Notebook: an antibody Fv (VH and VL) against phosphocarrier protein NPr

Target, phosphocarrier protein NPr from Bacteria: MSESVTRHFEIVNEKGLHARASAKFVEVVEAFDASAEVSRDGMSTGGDSIMGLLMLAAGKGSSIEVETSGPDAVALADALEKLVADRFGEDM
Starting design, the first reference: VH: DVQLQESGPSLVKPSQTLSLTCSVTGDSITGSRSSWIRKFPGNRLEYMGYVKSESRIDYNPSLKSRISITRDTSKNQYYLDLNSVTTEDTATYYCANGVSYYWGQGTLVTVSA VL: DIVLTQSPATLSVTPGNSVSLSCRASQSVFIILHWYQQKSHESPRLLIKYVSTLASGIPSRFRGRGRGTRFRLSINSVETEDFGMYFCQQILHSPYTFGGGTKLEIK

Computed backbone of the complex, before any changes:
Amino acid sequence: MSESVTRHFEIVNEKGLHARASAKFVEVVEAFDASAEVSRDGMSTGGDSIMGLLMLAAGKGSSIEVETSGPDAVALADALEKLVADRFGEDM
Amino acid sequence: DVQLQESGPSLVKPSQTLSLTCSVTGDSITGSRSSWIRKFPGNRLEYMGYVKSESRIDYNPSLKSRISITRDTSKNQYYLDLNSVTTEDTATYYCANGVSYYWGQGTLVTVSA
Amino acid sequence: DIVLTQSPATLSVTPGNSVSLSCRASQSVFIILHWYQQKSHESPRLLIKYVSTLASGIPSRFRGRGRGTRFRLSINSVETEDFGMYFCQQILHSPYTFGGGTKLEIK
Repeated sequence: MSESVTRHFEIVNEKGLHARASAKFVEVVEAFDASAEVSRDGMSTGGDSIMGLLMLAAGKGSSIEVETSGPDAVALADALEKLVADRFGEDM
Repeated sequence: DVQLQESGPSLVKPSQTLSLTCSVTGDSITGSRSSWIRKFPGNRLEYMGYVKSESRIDYNPSLKSRISITRDTSKNQYYLDLNSVTTEDTATYYCANGVSYYWGQGTLVTVSA
Repeated sequence: DIVLTQSPATLSVTPGNSVSLSCRASQSVFIILHWYQQKSHESPRLLIKYVSTLASGIPSRFRGRGRGTRFRLSINSVETEDFGMYFCQQILHSPYTFGGGTKLEIK
């Protein structure tokens, strides 16, 4: 039975959840047999929407809430936590 | 336990369509990726594509003009159609569930005149 | 397409010794990489998903590590049932390519 998992991530890269970071986020989400819903300050979007993620305007130091669901929900949550902590692969 | 079984012809003539069925038992294919992978002589594995429960289909671009993956959730089956085959399509064909957690035993398909 | 290069092509080992197999990607695949085992006359079996998570029923002597472009599969104290082919696959960017494999054989 698949689970639904909710976690909070602090944005730590200088540019925050900008276009390239959002594209990487979506690319990772799409690699799992799971889905993600991402929320900030009462706004939410699918983790498969670059435009939706951009609209959250999550800058450095802000927090996003990510709920994953489906057969790989836990694995996706772990991967997204690593991705965000790794600054989406950016140097800063 | 999830089990997958490929079925279909073992011999197909060039220019014909290769059609295979994957029968799944032990879990519903709804909500999971239903994938096809093939292994050529010489141990090269090639991802062919998948279909997900409602709207998501992904095909290897090298096969995009020739491949179709479809499913019948009421029979818990999914299907591979590969059009216009040549001898280069001779391979063992596998179906796989989810993120390839379980694989079928594979079926050898030979394309020969 | 992302090319996965596995090395060595063949690895000979005496049971009881430990080995490490390499998978190198032509561009970053982050941690979205799986390892499979295929023994003679069997279908591929998922060993490790997402670099380091053991699949159900896989013994703890199998261990994976890596990130980005360099990945390794380690087998501590190889057992006779471990001989066969090992493949990596990336699942970050379609087409989801496989490596060419490493054959693990008895020395």

Every structure and every binding outcome below is computed and nothing was measured; residues are numbered sequentially along each chain.

Trial 1. The mutation is VH S55G, in CDR-H2. S55 has no steady contact with the target. The complex formed by the target and the binder bearing S55G is likely looser than with the reference, which stays as it is. G55 touches nothing steadily either. Elsewhere, VL I32 no longer packs against target A31, but nothing in the contacts links that to position 55, so the result is largely unexplained.

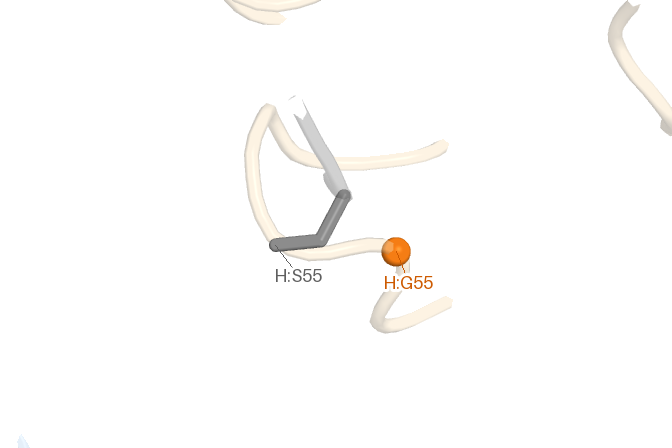
Close-up of VH S55G, old side chain gray and new one orange, with no target residue (blue in these views) close enough to be drawn. In every panel, a dashed line is a polar contact in that particular model; the text follows the consensus of the predictions, so the two can differ.

Trial 2. The mutation is VL L92Q, in CDR-L3. L92 packs against target E27. For the L92Q variant, the interface with the target is predicted to bind worse, and the reference is kept. Q92 makes only marginal contact with E27. A likely reason is that the polar amide replaces a greasy side chain without finding a hydrogen bond in return.

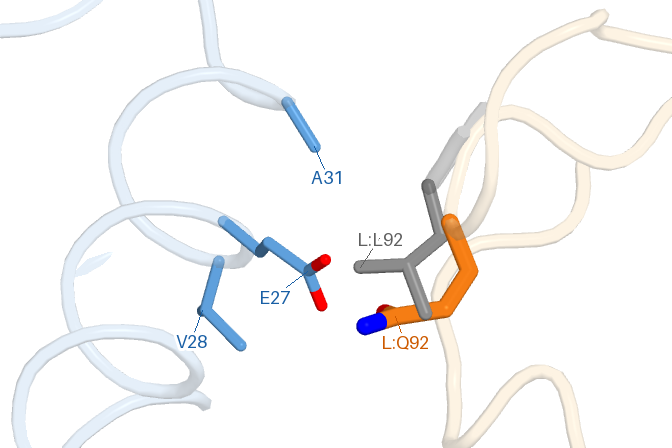
Close-up of VL L92Q with target E27, V28 and A31.

Trial 3. Two mutations are made together: VH R33Y in CDR-H1 and VL K49R in the framework. R33 hydrogen-bonds to the backbone of target E30, and K49 forms a salt bridge with target D72. Against the reference, the pair is predicted to leave the binder a much poorer binder, so neither is carried forward. The model settles on no reliable placement, and the new contacts can't be read. K49R keeps its positive charge while R33Y loses one, which makes R33Y the likelier culprit, though the two are not separated.

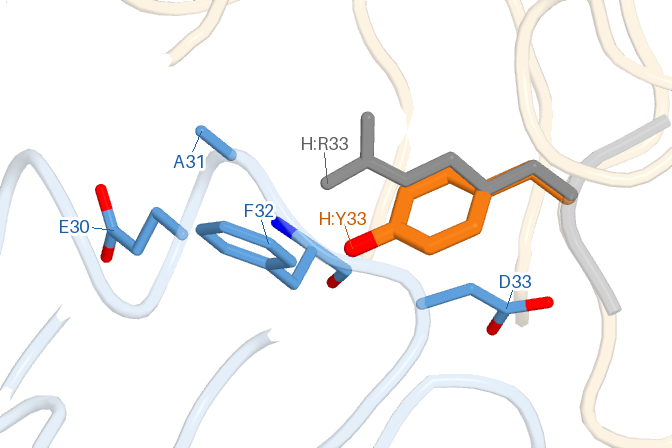
Close-up of VH R33Y, the variant laid onto the earlier design's pose, with target E30, A31, F32 and D33.

Trial 4. The mutations are VH S32R in CDR-H1 and VL I91L in CDR-L3. S32 has no steady contact, and I91 only grazes target A31. The double variant shows improved predicted binding to the target and becomes the new reference, carrying R32 and L91. R32 forms a salt bridge with target D33, while L91 grazes A31 as before. The salt bridge between VL R67 and target D86 is lost. The new charge pairing at D33 probably helps, but the trial doesn't isolate it.

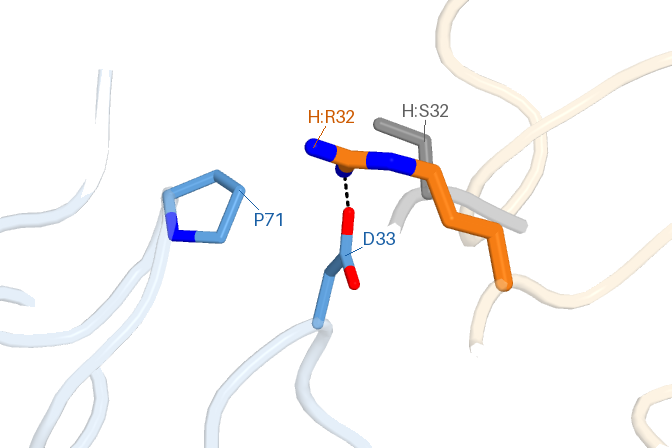
Close-up of VH S32R with target D33 and P71.

Trial 5. The mutations are VH G31N in CDR-H1 and VL F30L in CDR-L1. G31 lightly touches target D33; F30 packs against target V28, A79, K82 and L83. Predicted outcome of G31N with F30L: strongly destabilizes the complex with the target. The reference stays. N31 has no steady contact, and L30 keeps only a light touch on L83. The smaller side chain probably gives up most of the packing, though G31N may share the blame.

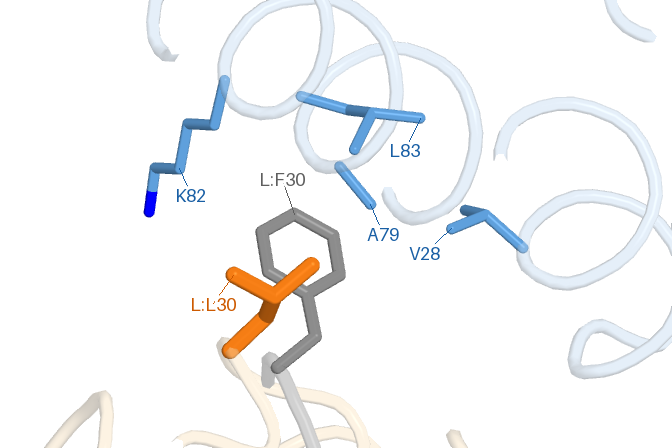
Close-up of VL F30L with target V28, A79, K82 and L83.

Trial 6. VH G31N returns, now with VL F30Y. The old contacts are those of trial 5: G31 lightly on target D33, F30 across V28, A79, K82 and L83. The complex formed by the target and the binder bearing both mutations is likely far looser than with the reference, which is kept. Y30 still packs against V28 and L83 and hydrogen-bonds to the backbone of A79 and L83, while N31 again holds nothing steadily. Added polarity in a greasy contact may cost more than the hydrogen bonds return, but G31N is present here too.

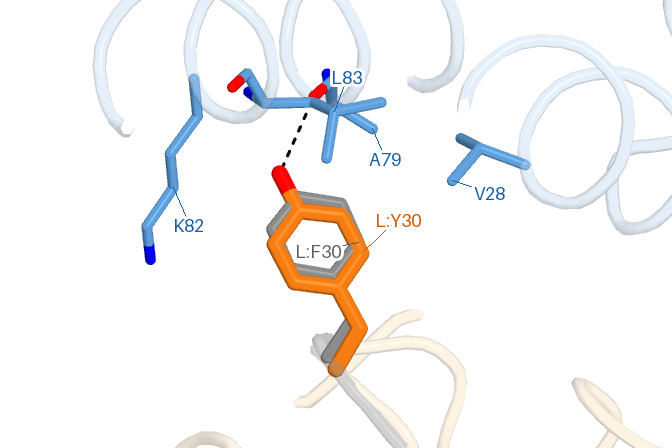
Close-up of VL F30Y with target V28, A79, K82 and L83.

Trial 7. Four mutations are combined: VH R32K (CDR-H1), VH V99N (CDR-H3), VL H93K and VL Y96R (both CDR-L3). R32 has its salt bridge with target D33; V99 lightly touches A31, F32, D33 and D72; H93 packs against and hydrogen-bonds to E27; Y96 has no steady contact. For this variant, the interface with the target is predicted to bind better, and all four mutations enter the reference. K32 now only brushes D33, N99 hydrogen-bonds to the backbone of A31, K93 packs against E27 and forms a salt bridge with it, and R96 grazes A31. VL Y50 loses a hydrogen bond to the A31 backbone. Lysine's charge suits acidic E27, a plausible contribution among four.

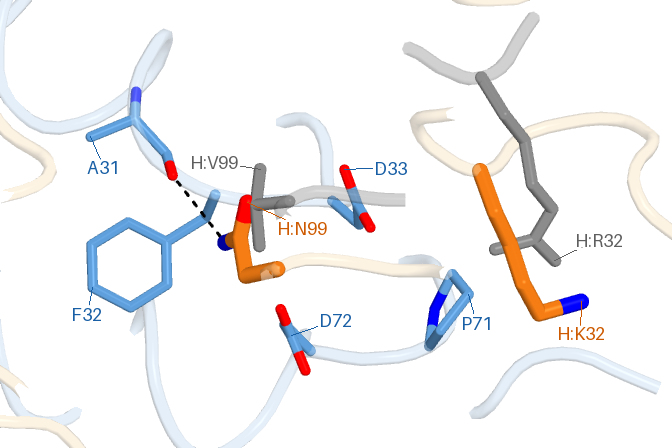
Close-up of VH V99N and R32K with target A31, F32, D33, P71 and D72.

Trial 8. The mutations are VH R33H (CDR-H1), VH G98Y and Y101I (both CDR-H3), and VL L92H (CDR-L3). R33 hydrogen-bonds to the backbone of target E30 and F32, G98 lightly touches D33, Y101 packs against and hydrogen-bonds to D72, and L92 packs against E27 and V28. Against the reference, the set is predicted to leave the binder a much poorer binder, and nothing is kept. H33 holds the E30 backbone and gains hydrogen bonds to D33, but I101 has no steady contact, H92 is marginal, and Y98 touches D33 no more than G98 did. Isoleucine can't replace tyrosine's hydrogen bond to D72, one likely loss among several.

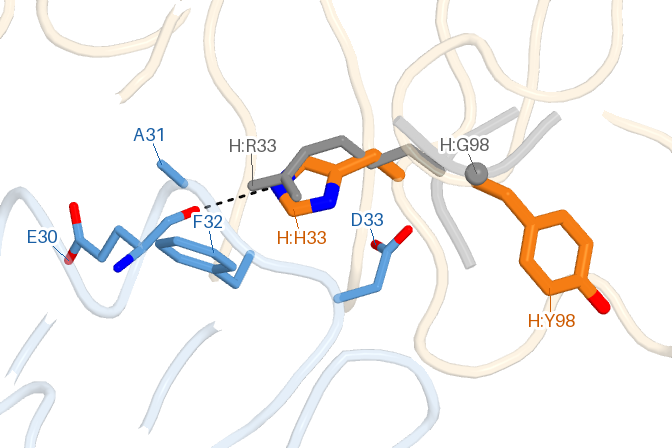
Close-up of VH R33H and G98Y with target E30, A31, F32 and D33.

Trial 9. The mutations are VH R33S (CDR-H1), VH N99Y (CDR-H3), VL Y50E (CDR-L2) and VL R96N (CDR-L3). R33 holds the backbone of target E30 and F32, N99 that of A31; Y50 packs against F32 and A75 and hydrogen-bonds to D72; R96 grazes A31. The combined variant shows reduced predicted binding to the target, and the reference stays. Y99 keeps the A31 hydrogen bond and adds packing on A31 and F32. S33 bonds only to D33, E50 keeps only F32, N96 holds nothing steadily, and VH Y101 lets go of D72. Putting a negative charge at position 50, near D72, is probably unhelpful, but the losses can't be apportioned.

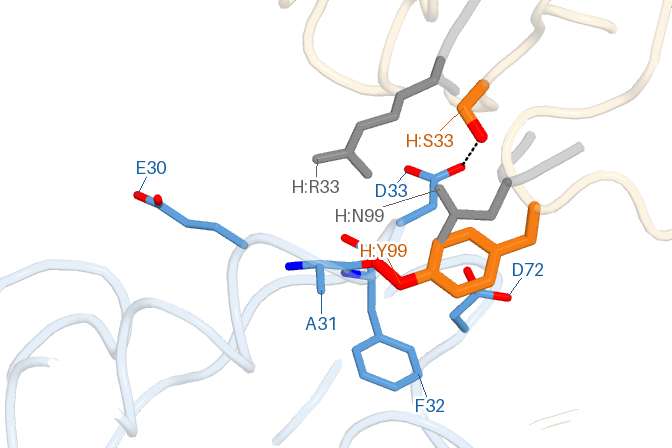
Close-up of VH N99Y and R33S with target E30, A31, F32, D33 and D72.

Trial 10. The mutations are VL F30D (CDR-L1) and VL R96L (CDR-L3). F30 packs against target V28, A79, K82 and L83, and R96 grazes A31. Predicted outcome of F30D with R96L: strongly destabilizes the complex with the target. The reference is unchanged. No dependable placement emerges, so there are no new contacts to describe. A charged aspartate is a poor match for the greasy patch F30 covers, which probably matters, though R96L is not ruled out.

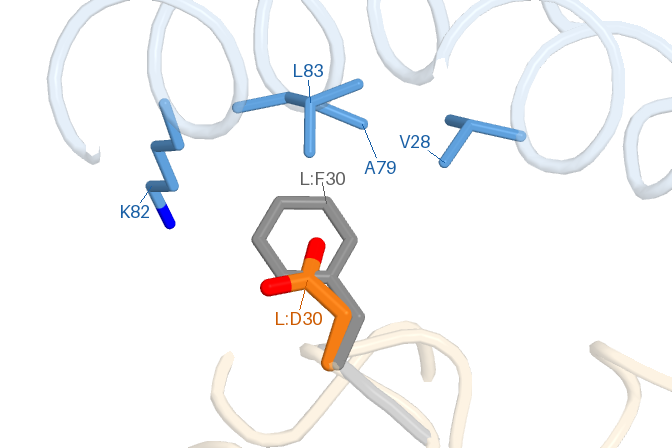
Close-up of VL F30D, the variant laid onto the earlier design's pose, with target V28, A79, K82 and L83.

Trial 11. The mutation is VH G98K, in CDR-H3. G98 lightly touches target D33. The complex formed by the target and the binder bearing G98K is likely looser than with the reference, which is kept. Yet K98 packs against D33 and forms a salt bridge with it, and VL Y50 regains a hydrogen bond to the A31 backbone. The contacts look richer and don't explain the loss.

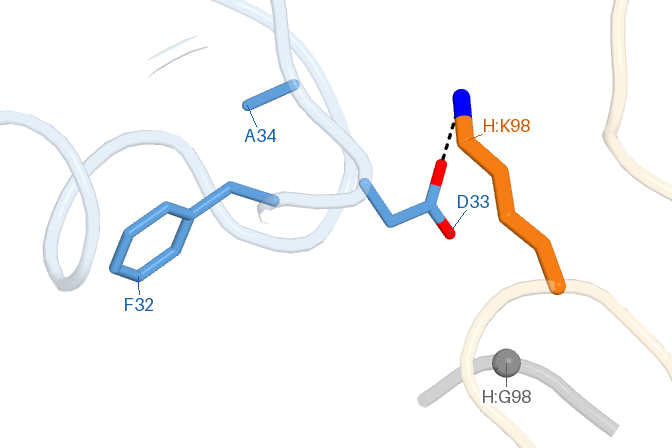
Close-up of VH G98K with target F32, D33 and A34.

Trial 12. The mutations are VH R33Q (CDR-H1) and VL L91Y (CDR-L3). R33 hydrogen-bonds to the backbone of target E30 and F32; L91 grazes A31. For this variant, the interface with the target is predicted to bind far worse, and neither mutation is kept. Q33 has only a marginal touch on E30, and Y91 still just grazes A31. Glutamine is shorter than arginine and uncharged, which likely explains the lost hold, with L91Y as a possible accomplice.

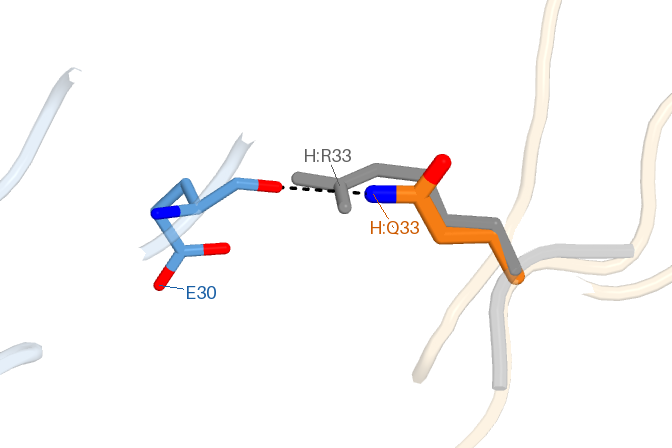
Close-up of VH R33Q, the old binder laid onto the new pose, with target E30.

Trial 13. The mutation is VH K52R, in CDR-H2. K52 only brushes target F32. Against the reference, K52R is predicted to leave the binder a better binder, and R52 is carried forward. It forms a salt bridge with E30 and hydrogen-bonds to the backbone of F32. VH R33 also gains packing on D33 and a backbone hydrogen bond to it, while VL Y50 loses its hydrogen bond to D72. Both residues are positive, so the gain probably comes from arginine's greater capacity for hydrogen bonds.

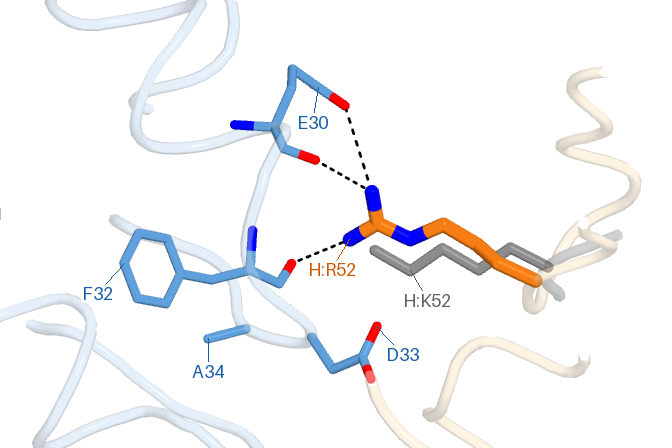
Close-up of VH K52R with target E30, F32, D33 and A34.

Trial 14. The mutations are VH K32R (CDR-H1), VH G98N (CDR-H3), VL F30M (CDR-L1) and VL Y50W (CDR-L2). In the reference, K32 packs against target P71, G98 lightly touches D33, F30 packs against V28, K82 and L83, and Y50 against F32 and A75. The combined variant shows strongly reduced predicted binding to the target, and the reference stands. R32, N98 and W50 repeat the old contacts, but M30 keeps only V28. Around them, VH R33 gives up the F32 backbone and its packing on D33, and Y101 its packing on D72. The flat aromatic ring at position 30 is probably missed, though four changes are mixed here.

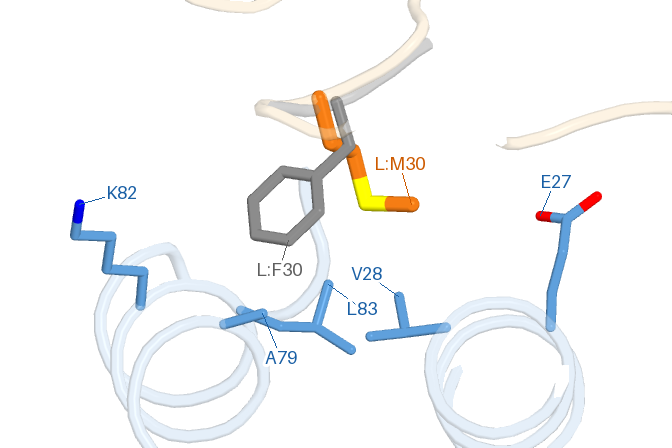
Close-up of VL F30M with target E27, V28, A79, K82 and L83.

Trial 15. The mutation is VH N99M, in CDR-H3. N99 hydrogen-bonds to the backbone of target A31. Predicted outcome of N99M: strongly destabilizes the complex with the target. The reference is kept. M99 packs against A31, F32 and D33, and VL I32 packs against A31, but the hydrogen bonds from VH R52 to the F32 backbone and from VL R96 to the A31 backbone disappear along with N99's own. Methionine's side chain can't replace the amide's hydrogen bond, and the extra packing evidently doesn't compensate.

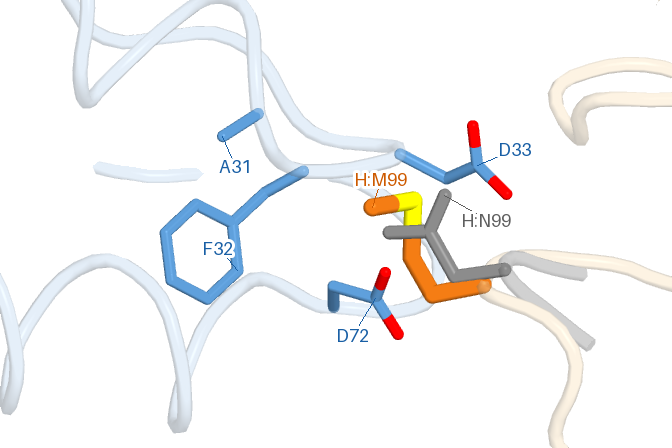
Close-up of VH N99M with target A31, F32, D33 and D72.

Trial 16. The mutations are VH T30Y (CDR-H1), VL F30N (CDR-L1), and VL L91E and R96T (both CDR-L3). VH T30 has no steady contact; VL F30 packs against target V28, K82 and L83; L91 grazes A31; R96 hydrogen-bonds to the A31 backbone. The complex formed by the target and the binder bearing all four is likely far looser than with the reference, which stays. VL N30 packs against A79 and hydrogen-bonds to its backbone, but T96 and VH Y30 hold nothing steadily and E91 only grazes A31. VL K49 and Y50 regain D72, while VH K32 leaves P71 and R33 loses F32 and D33. Small, polar asparagine probably can't replace phenylalanine's packing, but the blame is shared.

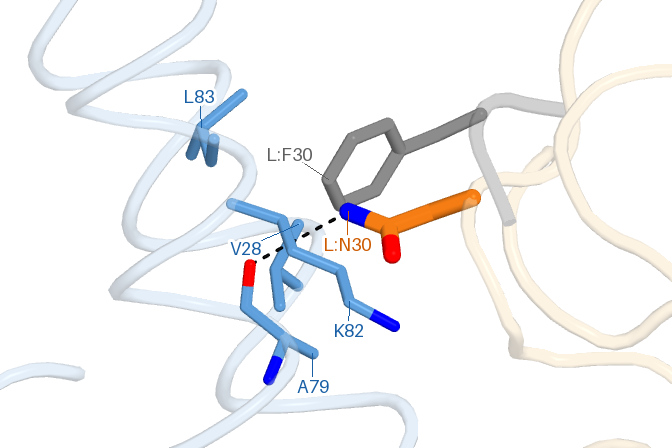
Close-up of VL F30N with target V28, A79, K82 and L83.

Trial 17. The mutations are VH R52K, E54P and D58Y (all CDR-H2) and VL S94P (CDR-L3). R52 has its salt bridge with target E30 and its hydrogen bond to the F32 backbone; the other three have no steady contact. For this variant, the interface with the target is predicted to bind worse, and the reference is kept. None of the four new residues makes a steady contact. VL R67 comes near K82, a like charge, and VH K32 and R33 lose their holds on P71 and D33. The loss of R52's contacts fits trial 13, though three other changes accompany it.

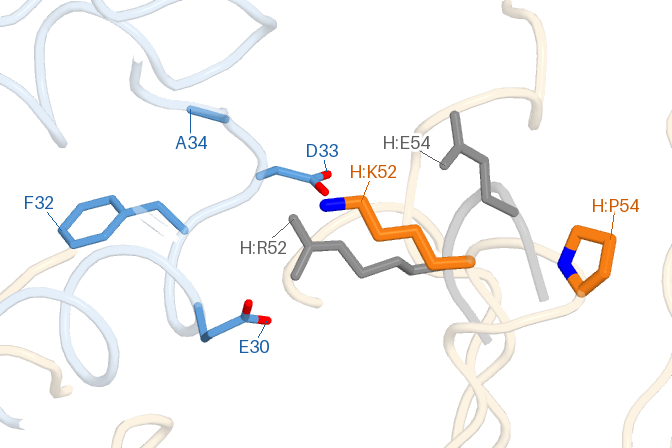
Close-up of VH R52K and E54P with target E30, F32, D33 and A34.

The reference set in trial 13 is the overall best, and is predicted to bind far better than the starting design. It carries VH S32K, K52R and V99N, and VL I91L, H93K and Y96R.

Final design: VH: DVQLQESGPSLVKPSQTLSLTCSVTGDSITGKRSSWIRKFPGNRLEYMGYVRSESRIDYNPSLKSRISITRDTSKNQYYLDLNSVTTEDTATYYCANGNSYYWGQGTLVTVSA VL: DIVLTQSPATLSVTPGNSVSLSCRASQSVFIILHWYQQKSHESPRLLIKYVSTLASGIPSRFRGRGRGTRFRLSINSVETEDFGMYFCQQLLKSPRTFGGGTKLEIK

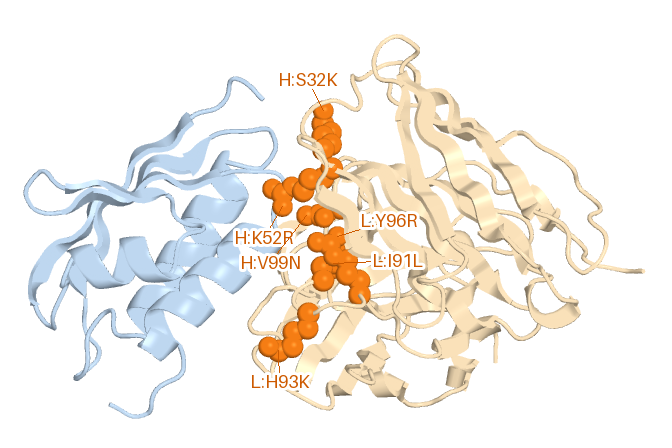
The whole final complex, target pale blue and binder pale orange, with the side chains that differ from the start as orange spheres.

What this target wants, as far as the predictions go, is positive charge on one side and greasy packing on the other. Around target E30, F32 and D33, they favor arginine at VH 33, 52 and 56. Tyrosine, histidine, serine and glutamine at VH 33 all come out worse, always in company; at VH 52, arginine beats lysine when tested alone. Position 56 is never varied.

Over target V28, A79, K82 and L83, the predictions favor phenylalanine at VL 30. Leucine, tyrosine, aspartate, methionine and asparagine all fare far worse, though never alone. Beside it, VL L92 should stay greasy: glutamine alone is worse.

At the A31 backbone, VH 99 favors asparagine. Methionine alone is far worse, so packing is no substitute there for a hydrogen bond. Lysine at VL 93, facing E27, and arginine at VL 96, near A31, belong to a winning set but are not proven singly.

The predictions advise against acidic or small polar residues at VL 30, and against filling VH G98: lysine alone is worse despite a new salt bridge. VH S55 is also best left alone, for reasons the contacts don't show. An added contact is not, by itself, a better binder.